Mutating an antibody Fv against an S100-A11-like protein

The target is protein S100-A11-like from Rivulidae, or possibly one domain of it: MAGCKDMTLMEMAVGSMLCVFMQHQNENGKLCSDAFKEILAEQMPSFNEACAENKDEIFKKIDVNKDGTLDFPEFCSLVCSFACANHAILEEVMKCAKEKHGKP

The starting Fv, numbered sequentially along each of VH and VL: VH: QVQLQQSGAEVKKPGESLKISCEASGYTFKRYIIGWVRQMPGKGLEWMGIIFPGDSFSRYSPPFQGQVTITADRSITTAYLEWSSLKASDTAMYYCARRNVGVDVYGLDPWGQGTLVTVSS VL: DIQMTQSPDSLAVSLGERATINCESSQTFPLNPLGRLNLAWYQQKPGQPPKLLISWGSNRVSGVPDRFSGSGSGTSFTLTISSLQAEDVAVYYCQQDMKRPPTFGQGTRLEIK

The two are predicted to dock like this:
């Protein structure tokens, strides 16, 4: 059908973040810690692998009201913060993949 | 090719423990969730729970929380489903399956061949 | 949890004729930015594990014959077999993953009339 007409790459990226959030949100429209961990594992495996030890600490910092859940703005902030904190590691992984042959 | 090979059929008595396996090959094991699905005799498919092998993160559907344990061993690319004390009502076929969330393929693919567990006195 | 209700529970169709299997969700879901739904269809032949047929509501997985198609929106989703073949005898399941936890329909048994 007439699907993704006129949508920009960034609009698709943000819209996809919303769809993933809605897929995992609880009855109150929030994400619990386990839902966030599942999203990282499934949707961002390279970053999840690179920084597994920091997930609970990052979640706690963003969860300002300490109710153990995130709203969508907090989720977006967390995803971007997680990606920024691991940018150098991703660049190194991308370099290694580029330079290595026969290493799948 | 991507494959999931499950351990063989089991005949057990109530109260016994059991650990069945699902060995993955042909893909990067630690980067995909593996789910477990129960099919009771003559019944449909029931989602039981998941394991993400990369950090051993598991989640369970509510009816299965506390009833089973899902684990993984990355060194032999194998996921496990375990009961500490089987009940007759645990008699069923159990499948493992890899969950895909990609642009091209979304869903459970491939599936293991299944492990029949029979629990009777 | 989202309930998925399939209809009919069983269906008998003559060879070469059209088979239609319906799946209804307990709530409405919007399409994602790609215009797709996290809805899958599985085929389970006797004595075999389920096999993924349709992903994303309408995308045939590699190796699935052209006679299979998926469609639907809102709360109503359909798997269609345009010209039934003998090897299509199976139980068919829909599964939603638009809201976690994912849930299966109860299954529809398809037989040759």
């Amino acid at each position: 059908m007439a699907g993704c007409k006129d949508m920009t790459l960034m609009e698709m990226a943000v819209g996809s973040m919303l769809c993933v959030f809605m897929q995992h949100q609880n009855e109150n429209g929030k994400l619990c810690s386990d839902a966030f961990k599942e999203i990282l594992a499934e949707q961002m495996p390279s970053f999840n692998e690179a920084c597994a030890e920091n997930k609970d600490e990052i979640f706690k910092k963003i969860d300002v009201n300490k109710d153990g859940t995130l709203d969508f703005p907090e989720f977006c902030s967390l995803v971007c913060s997680f990606a920024c904190a691991n940018h150098a590691i991703l660049e190194e992984v991308m370099k290694c993949a580029k330079e290595k042959h026969g290493k799948p | 090719q991507v494959q999931l090979q499950q351990s063989g059929a089991e005949v057990k008595k109530p109260g016994e423990s059991l650990k069945i396996s699902c060995e993955a090959s042909g893909y990067t094991f630690k980067r995909y969730i593996i789910g477990w699905v129960r099919q009771m005799p003559g019944k449909g498919l029931e989602w039981m729970g998941i394991i993400f092998p990369g950090d051993s993160f598991s989640r369970y559907s509510p009816p299965f929380q506390g009833q089973v344990t899902i684990t993984a061993d990355r060194s032999i690319t194998t996921a496990y489903l375990e009961w500490s004390s089987l009940k007759a009502s645990d008699t069923a076929m159990y499948y493992c399956a890899r969950r895909n969330v990609g642009v091209d393929v979304y869903g459970l693919d491939p599936w293991g061949q299944g492990t029949l567990v029979t629990v009777s006195s | 949890d989202i309930q998925m209700t399939q209809s009919p529970d069983s269906l008998a169709v003559s060879l070469g004729e059209r088979a239609t299997i319906n799946c209804e969700s307990s709530q409405t879901f919007p399409l994602n930015p790609l215009g797709r739904l996290n809805l899958a269809w599985y085929q389970q032949k006797p004595g075999q594990p389920p096999k993924l047929l349709i992903s994303w509501g309408s995308n045939r997985v590699s190796g699935v014959p052209d006679r299979f198609s998926g469609s639907g929106s809102g709360t109503s989703f359909t798997l269609t077999i345009s010209s039934l073949q003998a090897e299509d005898v199976a139980v068919y399941y829909c599964q939603q993953d638009m809201k976690r936890p994912p849930t299966f329909g109860q299954g529809t048994r398809l037989e040759i009339k």

All structures and binding effects described here are computed predictions, not measurements.

1. With VL p.Pro30Phe and VL p.Leu34Met, the design is predicted to bind more tightly than the starting Fv and becomes the running best. In CDR-L1, Phe30 lies against target Met22 as proline did, while Met34 loses leucine's steady contact with target Met12. A broad aromatic ring may suit the nonpolar methionine, but the contacts do not clearly explain the gain.

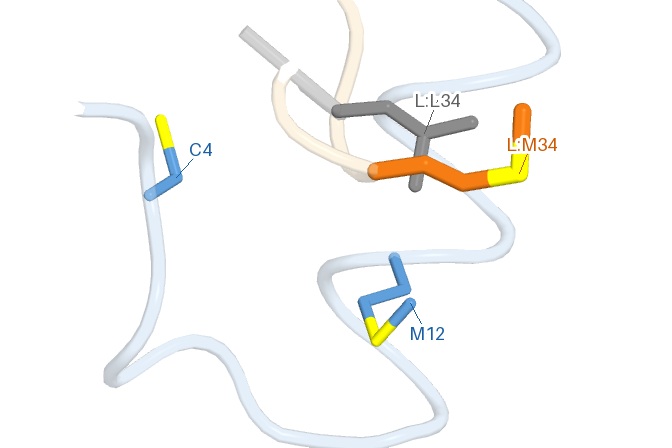
VL p.Leu34Met with target Cys4 and Met12; in the close-ups, the old side chain is gray, the new one orange and target residues blue. These views use one predicted model apiece and draw its polar contacts as dashes; some don't hold up in repeat predictions, and the text doesn't count them.

2. VH p.Arg99Gln and VL p.Phe30Leu give a design predicted to bind more weakly, so design 1 remains the running best. Arg99 in CDR-H3 forms salt bridges with target Glu38 and Glu42, whereas neutral glutamine only grazes Glu42. VL Leu30 still rests on target Met22, making the lost charge the likelier cause.

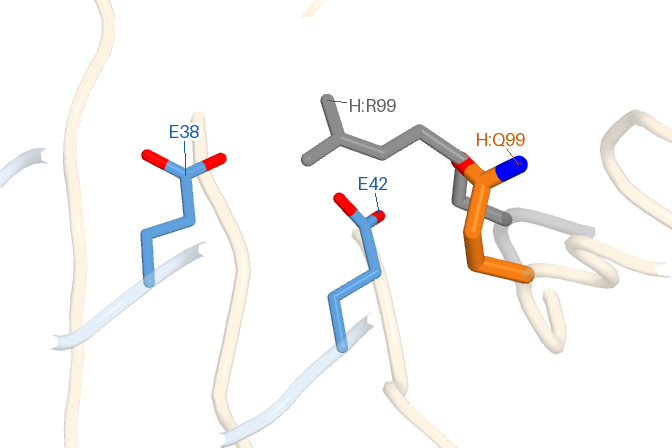
VH p.Arg99Gln with target Glu38 and Glu42.

3. Combining VH p.Phe57Tyr with VH p.Arg99Asp is predicted to weaken binding greatly, and neither is kept. No reliable complex emerges, so only the old contacts can guide an explanation. Phe57 in CDR-H2 lies along target Asp34, Lys37 and Glu38, where tyrosine would add a hydroxyl. Asp99 would put a negative charge where arginine paired with target Glu38 and Glu42, plausibly turning attraction into repulsion.

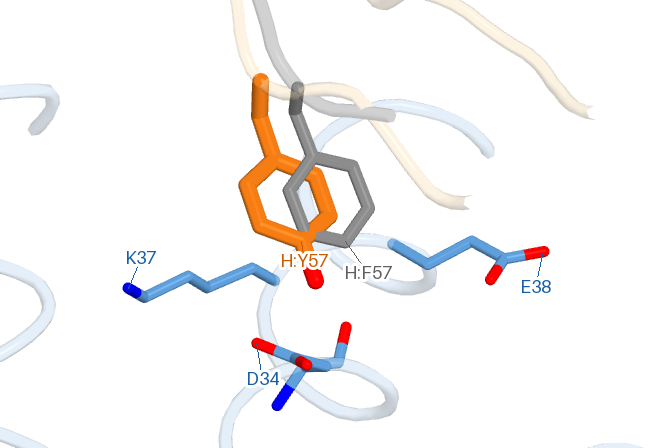
VH p.Phe57Tyr with target Asp34, Lys37 and Glu38.

4. A design carrying VH p.Arg59Phe and VL p.Lys99Leu is predicted to bind much more weakly and is discarded. Its position on the target is uncertain. In the running best, Arg59 in CDR-H2 contacts target Asp34 and Ala35 and pairs with Glu38, while Lys99 in CDR-L3 hydrogen-bonds to the backbone of target Gln25. Neither hydrophobic replacement can supply these polar interactions.

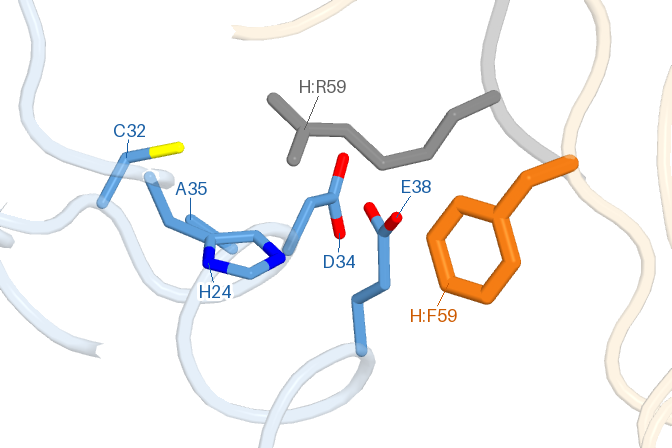
VH p.Arg59Phe with target His24, Cys32, Asp34, Ala35 and Glu38.

5. After VH p.Phe57Lys and VL p.Pro33Lys, predicted binding is far weaker, and the design is dropped. The complex cannot be modelled with confidence. Pro33 in CDR-L1 nestles among target Met7, Met12, Gly15 and Ser16, an uncharged patch probably ill suited to a long, charged lysine. VH Lys57 gives up the ring that lay against target Asp34, Lys37 and Glu38.

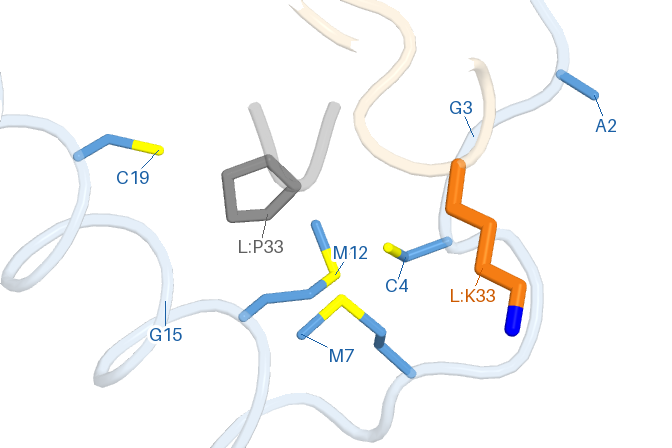
VL p.Pro33Lys, laid onto the earlier design's pose, with target residues including Met7, Met12, Gly15 and Cys19.

6. The pair VH p.Ile33Asn and VL p.Asp97Leu is predicted to make the Fv bind much more weakly and is not retained. No dependable binding arrangement is found. Asparagine replaces the nonpolar CDR-H1 surface that rested on target Glu42. Asp97 in CDR-L3 hydrogen-bonds to target Gln23 through its backbone, so any harm from leucine may be indirect, through the shape of the loop.

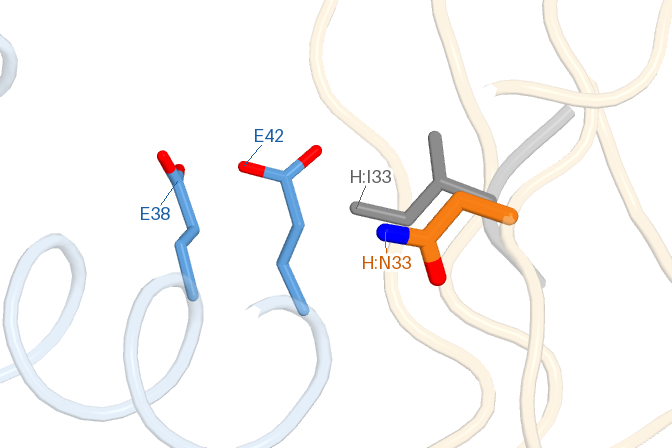
VH p.Ile33Asn with target Glu38 and Glu42.

7. With VH p.Arg59Val and VH p.Tyr106His, the design is predicted to bind far more weakly and is set aside. Short, neutral Val59 hardly reaches target Glu38, and His106 in CDR-H3 loses tyrosine's hydrogen bond to target Gln23. VH Arg99 also loses its salt bridge to Glu38, and VL Arg100 its packing against Gln23, suggesting that these neighboring interactions support one another.

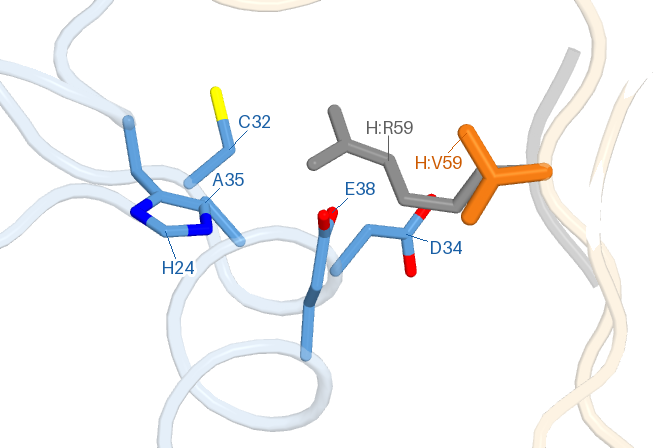
VH p.Arg59Val with target His24, Cys32, Asp34, Ala35 and Glu38.

8. VH p.Lys30Arg together with VL p.Lys99Gln leaves predicted binding about the same, and design 1 stays the running best. Arg30 in CDR-H1 forms a salt bridge with target Glu49, which lysine only brushes in design 1. However, VL Gln99 gives up the hydrogen bond to target Gln25, and VH Asp55 loses its salt bridge to target Lys55. The gain and losses may cancel.

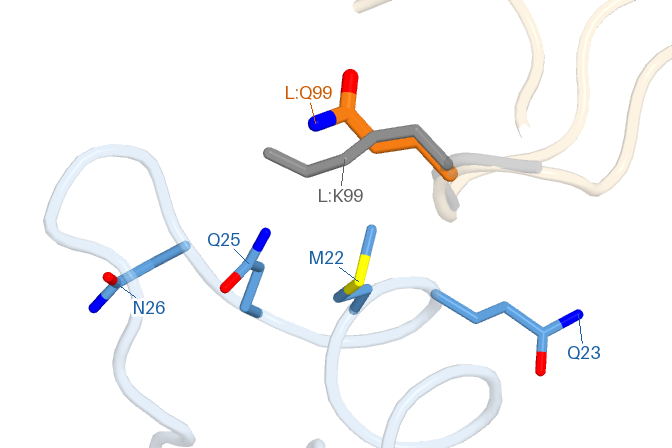
VL p.Lys99Gln with target Met22, Gln23, Gln25 and Asn26.

9. The design with VL p.Asn32Asp and VL p.Asp97His is predicted to bind more weakly and is not carried forward. Position 32 in CDR-L1 skims target Cys19 before and after, while His97 loses the backbone hydrogen bond to target Gln23. VH Arg59 gains a salt bridge with target Asp34, but VH Ile50 and Phe57 lose packing around target Glu38, hinting at a shift of the whole interface.

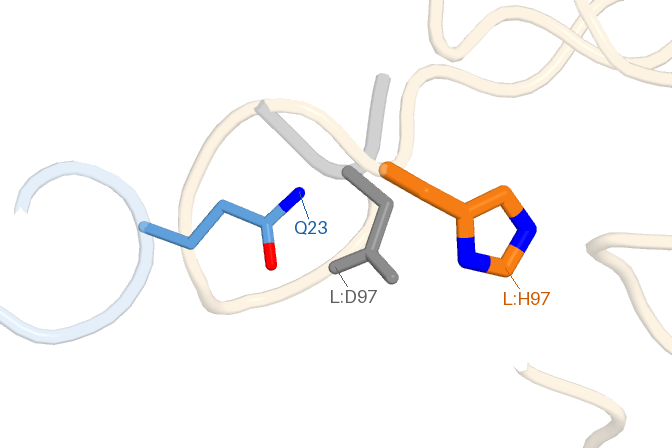
VL p.Asp97His with target Gln23.

10. Introducing VH p.Ile33Val and VL p.Arg100Gln yields a design predicted to bind much more weakly, and both are abandoned. Its placement is unresolved. Arg100 in CDR-L3 links neighboring target helices, contacting Gln23 and His24 while forming salt bridges with Glu38 and Glu42. Glutamine lacks that charge and is a likely culprit, although valine also shortens the side chain resting on Glu42.

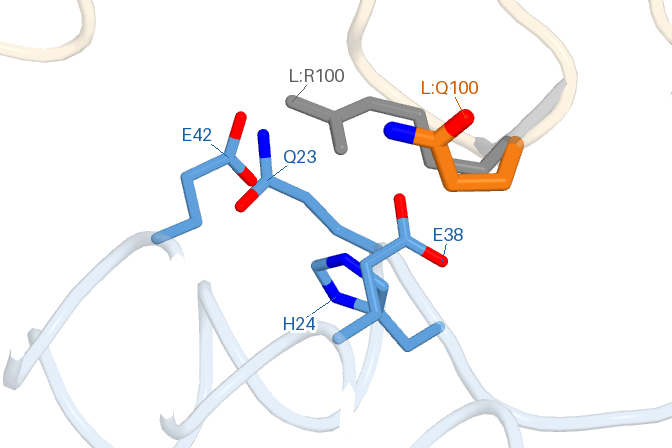
VL p.Arg100Gln with target Gln23, His24, Glu38 and Glu42.

11. VH p.Asp55His and VH p.Arg59Gln are together predicted to weaken binding sharply, leaving the running best unchanged. No trustworthy complex is obtained. Asp55 in CDR-H2 hydrogen-bonds to target Asn48 and pairs with target Lys55, while Arg59 pairs with target Glu38. Each mutation removes a complementary charge. Polarity alone may not suffice at VH 59, though Gln59 is not tested by itself.

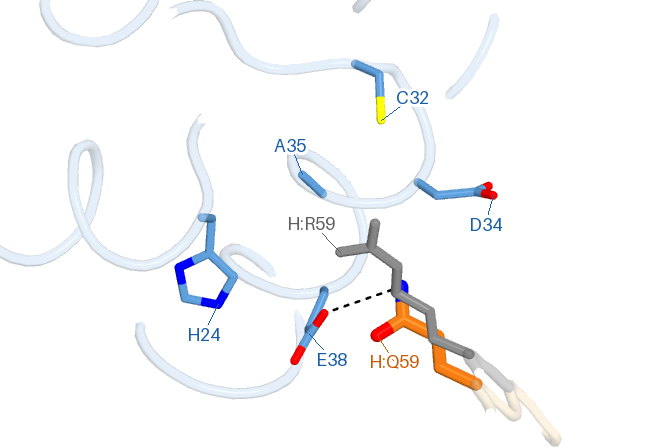
VH p.Arg59Gln with target His24, Cys32, Asp34, Ala35 and Glu38.

12. With VL p.Phe30Leu and VL p.Arg100Lys, the design is predicted to bind about as tightly as design 1, which remains the running best. Leu30 makes only glancing contact with target Met22. Lys100 loses the salt bridge to target Glu38 but keeps that to Glu42, along with the backbone hydrogen bond to Gln23 and packing on His24. Comparison with design 10 suggests that positive charge matters more here than arginine itself. The tolerance of Leu30 also points toward VH Gln99 as the problem in design 2.

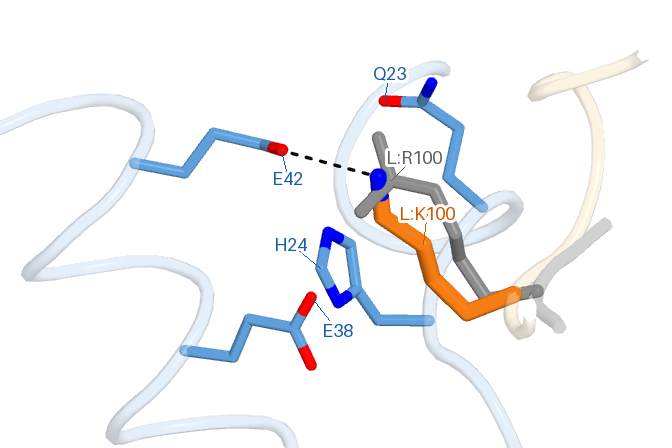
VL p.Arg100Lys with target Gln23, His24, Glu38 and Glu42.

13. Pairing VH p.Arg31Gln with VL p.Asn38Asp gives a design predicted to bind more weakly, and it is not kept. Arg31 in CDR-H1 forms a salt bridge with target Glu49, whereas glutamine merely brushes target Pro45. VL position 38 in CDR-L1 stays at the fringe of target Gln23. The missing salt bridge is the clearest change, though the new VL charge may contribute.

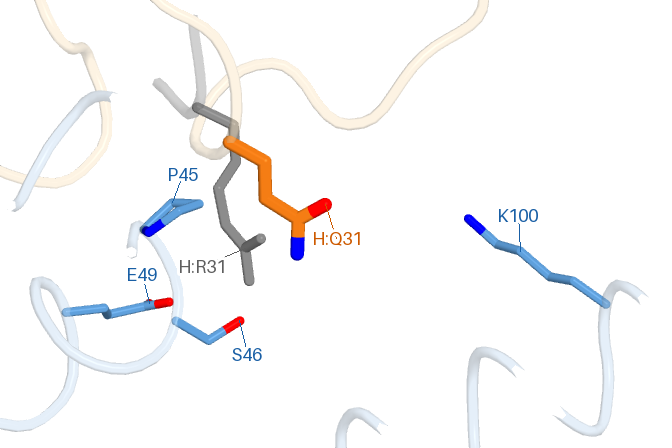
VH p.Arg31Gln with target Pro45, Ser46, Glu49 and Lys100.

14. For VH p.Arg31Tyr with VH p.Tyr106Ile, the prediction is much weaker binding, and the design is discarded. Tyr31 lies against target Pro45 and replaces the salt bridge to target Glu49 with a hydrogen bond. Ile106 has no hydroxyl to offer target Gln23 and makes no lasting contact. VH Asp55 also loses its pairing with target Lys55. As in design 7, a large predicted loss accompanies removal of Tyr106, suggesting that its reach and hydroxyl matter.

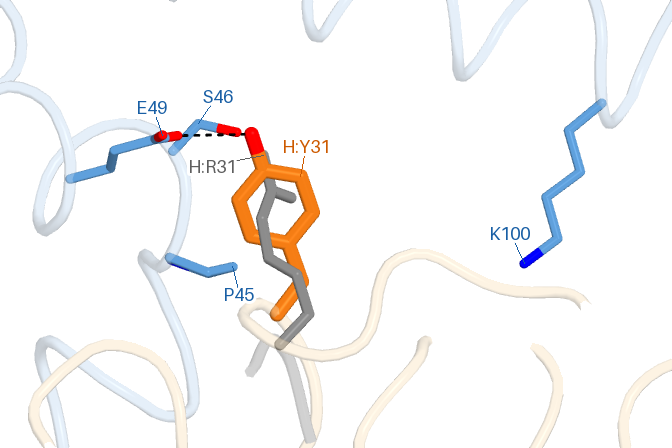
VH p.Arg31Tyr with target Pro45, Ser46, Glu49 and Lys100.

15. With VL p.Arg36Gln and VL p.Lys99Arg, the design is predicted to bind more tightly and becomes the running best. Position 36 in CDR-L1 has no steady target contact in either form. Arg99 hydrogen-bonds to the backbone of target Met22, where lysine bonded to that of Gln25. VL Phe30 gains contact with target Cys19, and VL Met34 with target Met12. The new hydrogen bond may help seat CDR-L1 on this nonpolar surface, but an indirect effect of Gln36 is also possible.

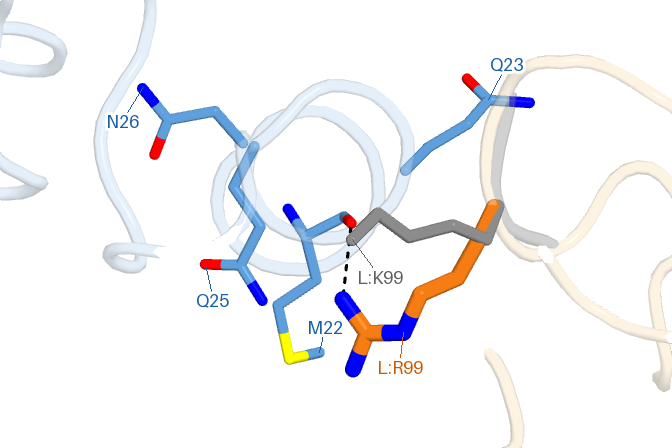
VL p.Lys99Arg with target Met22, Gln23, Gln25 and Asn26.

16. Restoring the starting residues through VL p.Phe30Pro and VL p.Arg99Lys is predicted to weaken binding, so design 15 stays the running best. Proline touches target Met22 but not Cys19, and lysine lies against target Gln25 without the hydrogen bond to Met22. The result supports keeping Phe30 and Arg99 together, without separating their contributions.

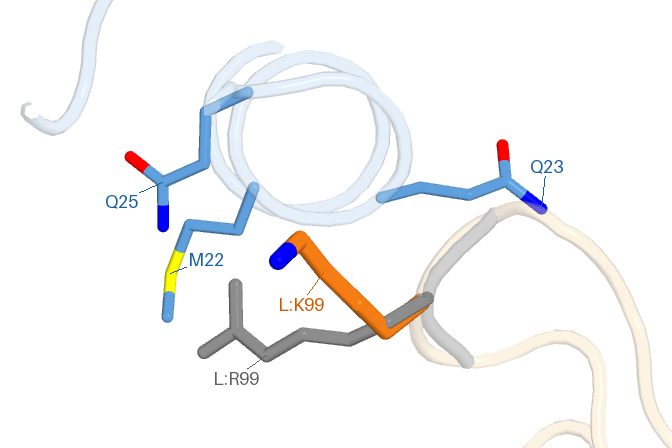
VL p.Arg99Lys with target Met22, Gln23 and Gln25.

17. The design bearing VH p.Ile33His and VL p.Leu31Gln is predicted to bind far more weakly and is dropped. His33 contacts target Ala41 as well as Glu42, while Gln31 in CDR-L1, like leucine, only skirts target Cys19. Meanwhile, VH Arg99 and Phe57 lose their interactions with target Glu38, and VH Asp55 its hydrogen bond to target Asn48. The polar ring may fit poorly enough to displace its neighbors, offsetting its added contact.

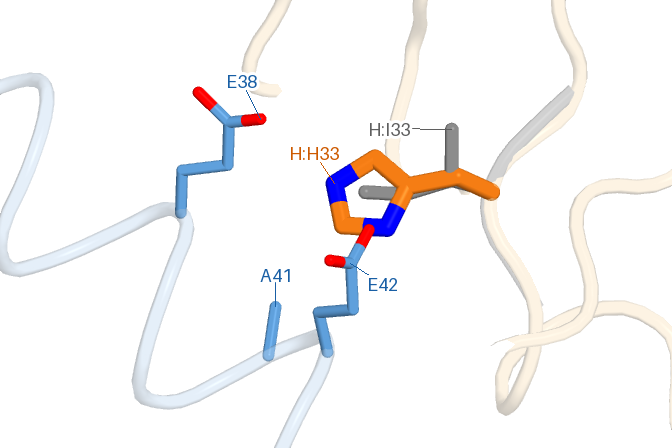
VH p.Ile33His with target Glu38, Ala41 and Glu42.

18. VH p.Phe52Ile and VL p.Asn38Phe produce a design predicted to bind more tightly, which becomes the running best. Ile52 in CDR-H2 keeps the contact with target Ala41 and adds Glu38, from which VH Phe57 withdraws. VL Phe38 settles against target Cys19 and Gln23, where asparagine only grazed Gln23. The ring probably fills space that asparagine and aspartate leave open, though either mutation could account for the gain.

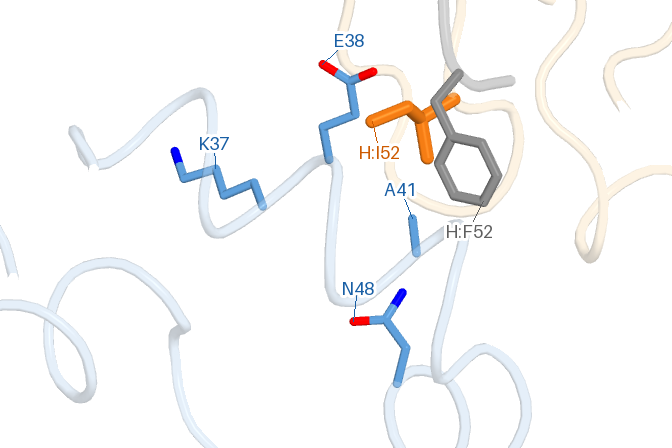
VH p.Phe52Ile with target Lys37, Glu38, Ala41 and Asn48.

Design 18 is the best overall and is predicted to bind much more tightly than the starting Fv, with moderate confidence in its modelled interface. It carries VH p.Phe52Ile and VL p.Pro30Phe, p.Leu34Met, p.Arg36Gln, p.Asn38Phe and p.Lys99Arg.

Its sequences are: VH: QVQLQQSGAEVKKPGESLKISCEASGYTFKRYIIGWVRQMPGKGLEWMGIIIPGDSFSRYSPPFQGQVTITADRSITTAYLEWSSLKASDTAMYYCARRNVGVDVYGLDPWGQGTLVTVSS VL: DIQMTQSPDSLAVSLGERATINCESSQTFFLNPMGQLFLAWYQQKPGQPPKLLISWGSNRVSGVPDRFSGSGSGTSFTLTISSLQAEDVAVYYCQQDMRRPPTFGQGTRLEIK

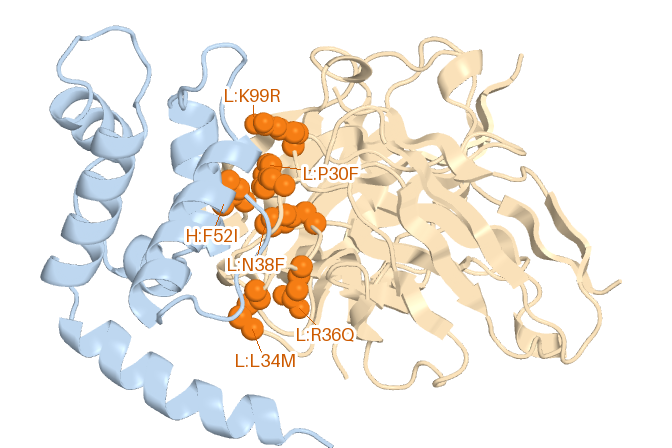
The final complex, with the target pale blue, the binder pale orange and side chains that differ from the start shown as orange spheres.

Because mutations come in pairs, preferences at single positions remain inferences. The predictions favor positive charge facing target Glu38 and Glu42, supplied by arginines at VH 59, VH 99 and VL 100, where lysine also appears tolerated. Further along, they favor VH Arg31 opposite target Glu49 and VH Asp55 opposite target Asn48 and Lys55. Nonpolar side chains lie beside these charges: isoleucines at VH 33, 50 and 52, and VH Phe57.

On the target surface from Met7 to Gln23, the predictions favor nonpolar cover, with compact VL Pro33 near Met12 and Gly15, and phenylalanines at VL 30 and 38 around Cys19. Target Met22 and Gln23 also provide hydrogen-bond partners for VL Arg99, VH Tyr106 and the backbone at VL Asp97 and Arg100.

The predictions argue against neutralizing or reversing the charges that face the target's glutamates, placing lysine at VL 33, and replacing VH Ile33, Phe57, Tyr106 or VL Asp97 with the residues tried. A new contact appears worthwhile only when the surrounding interactions largely survive it.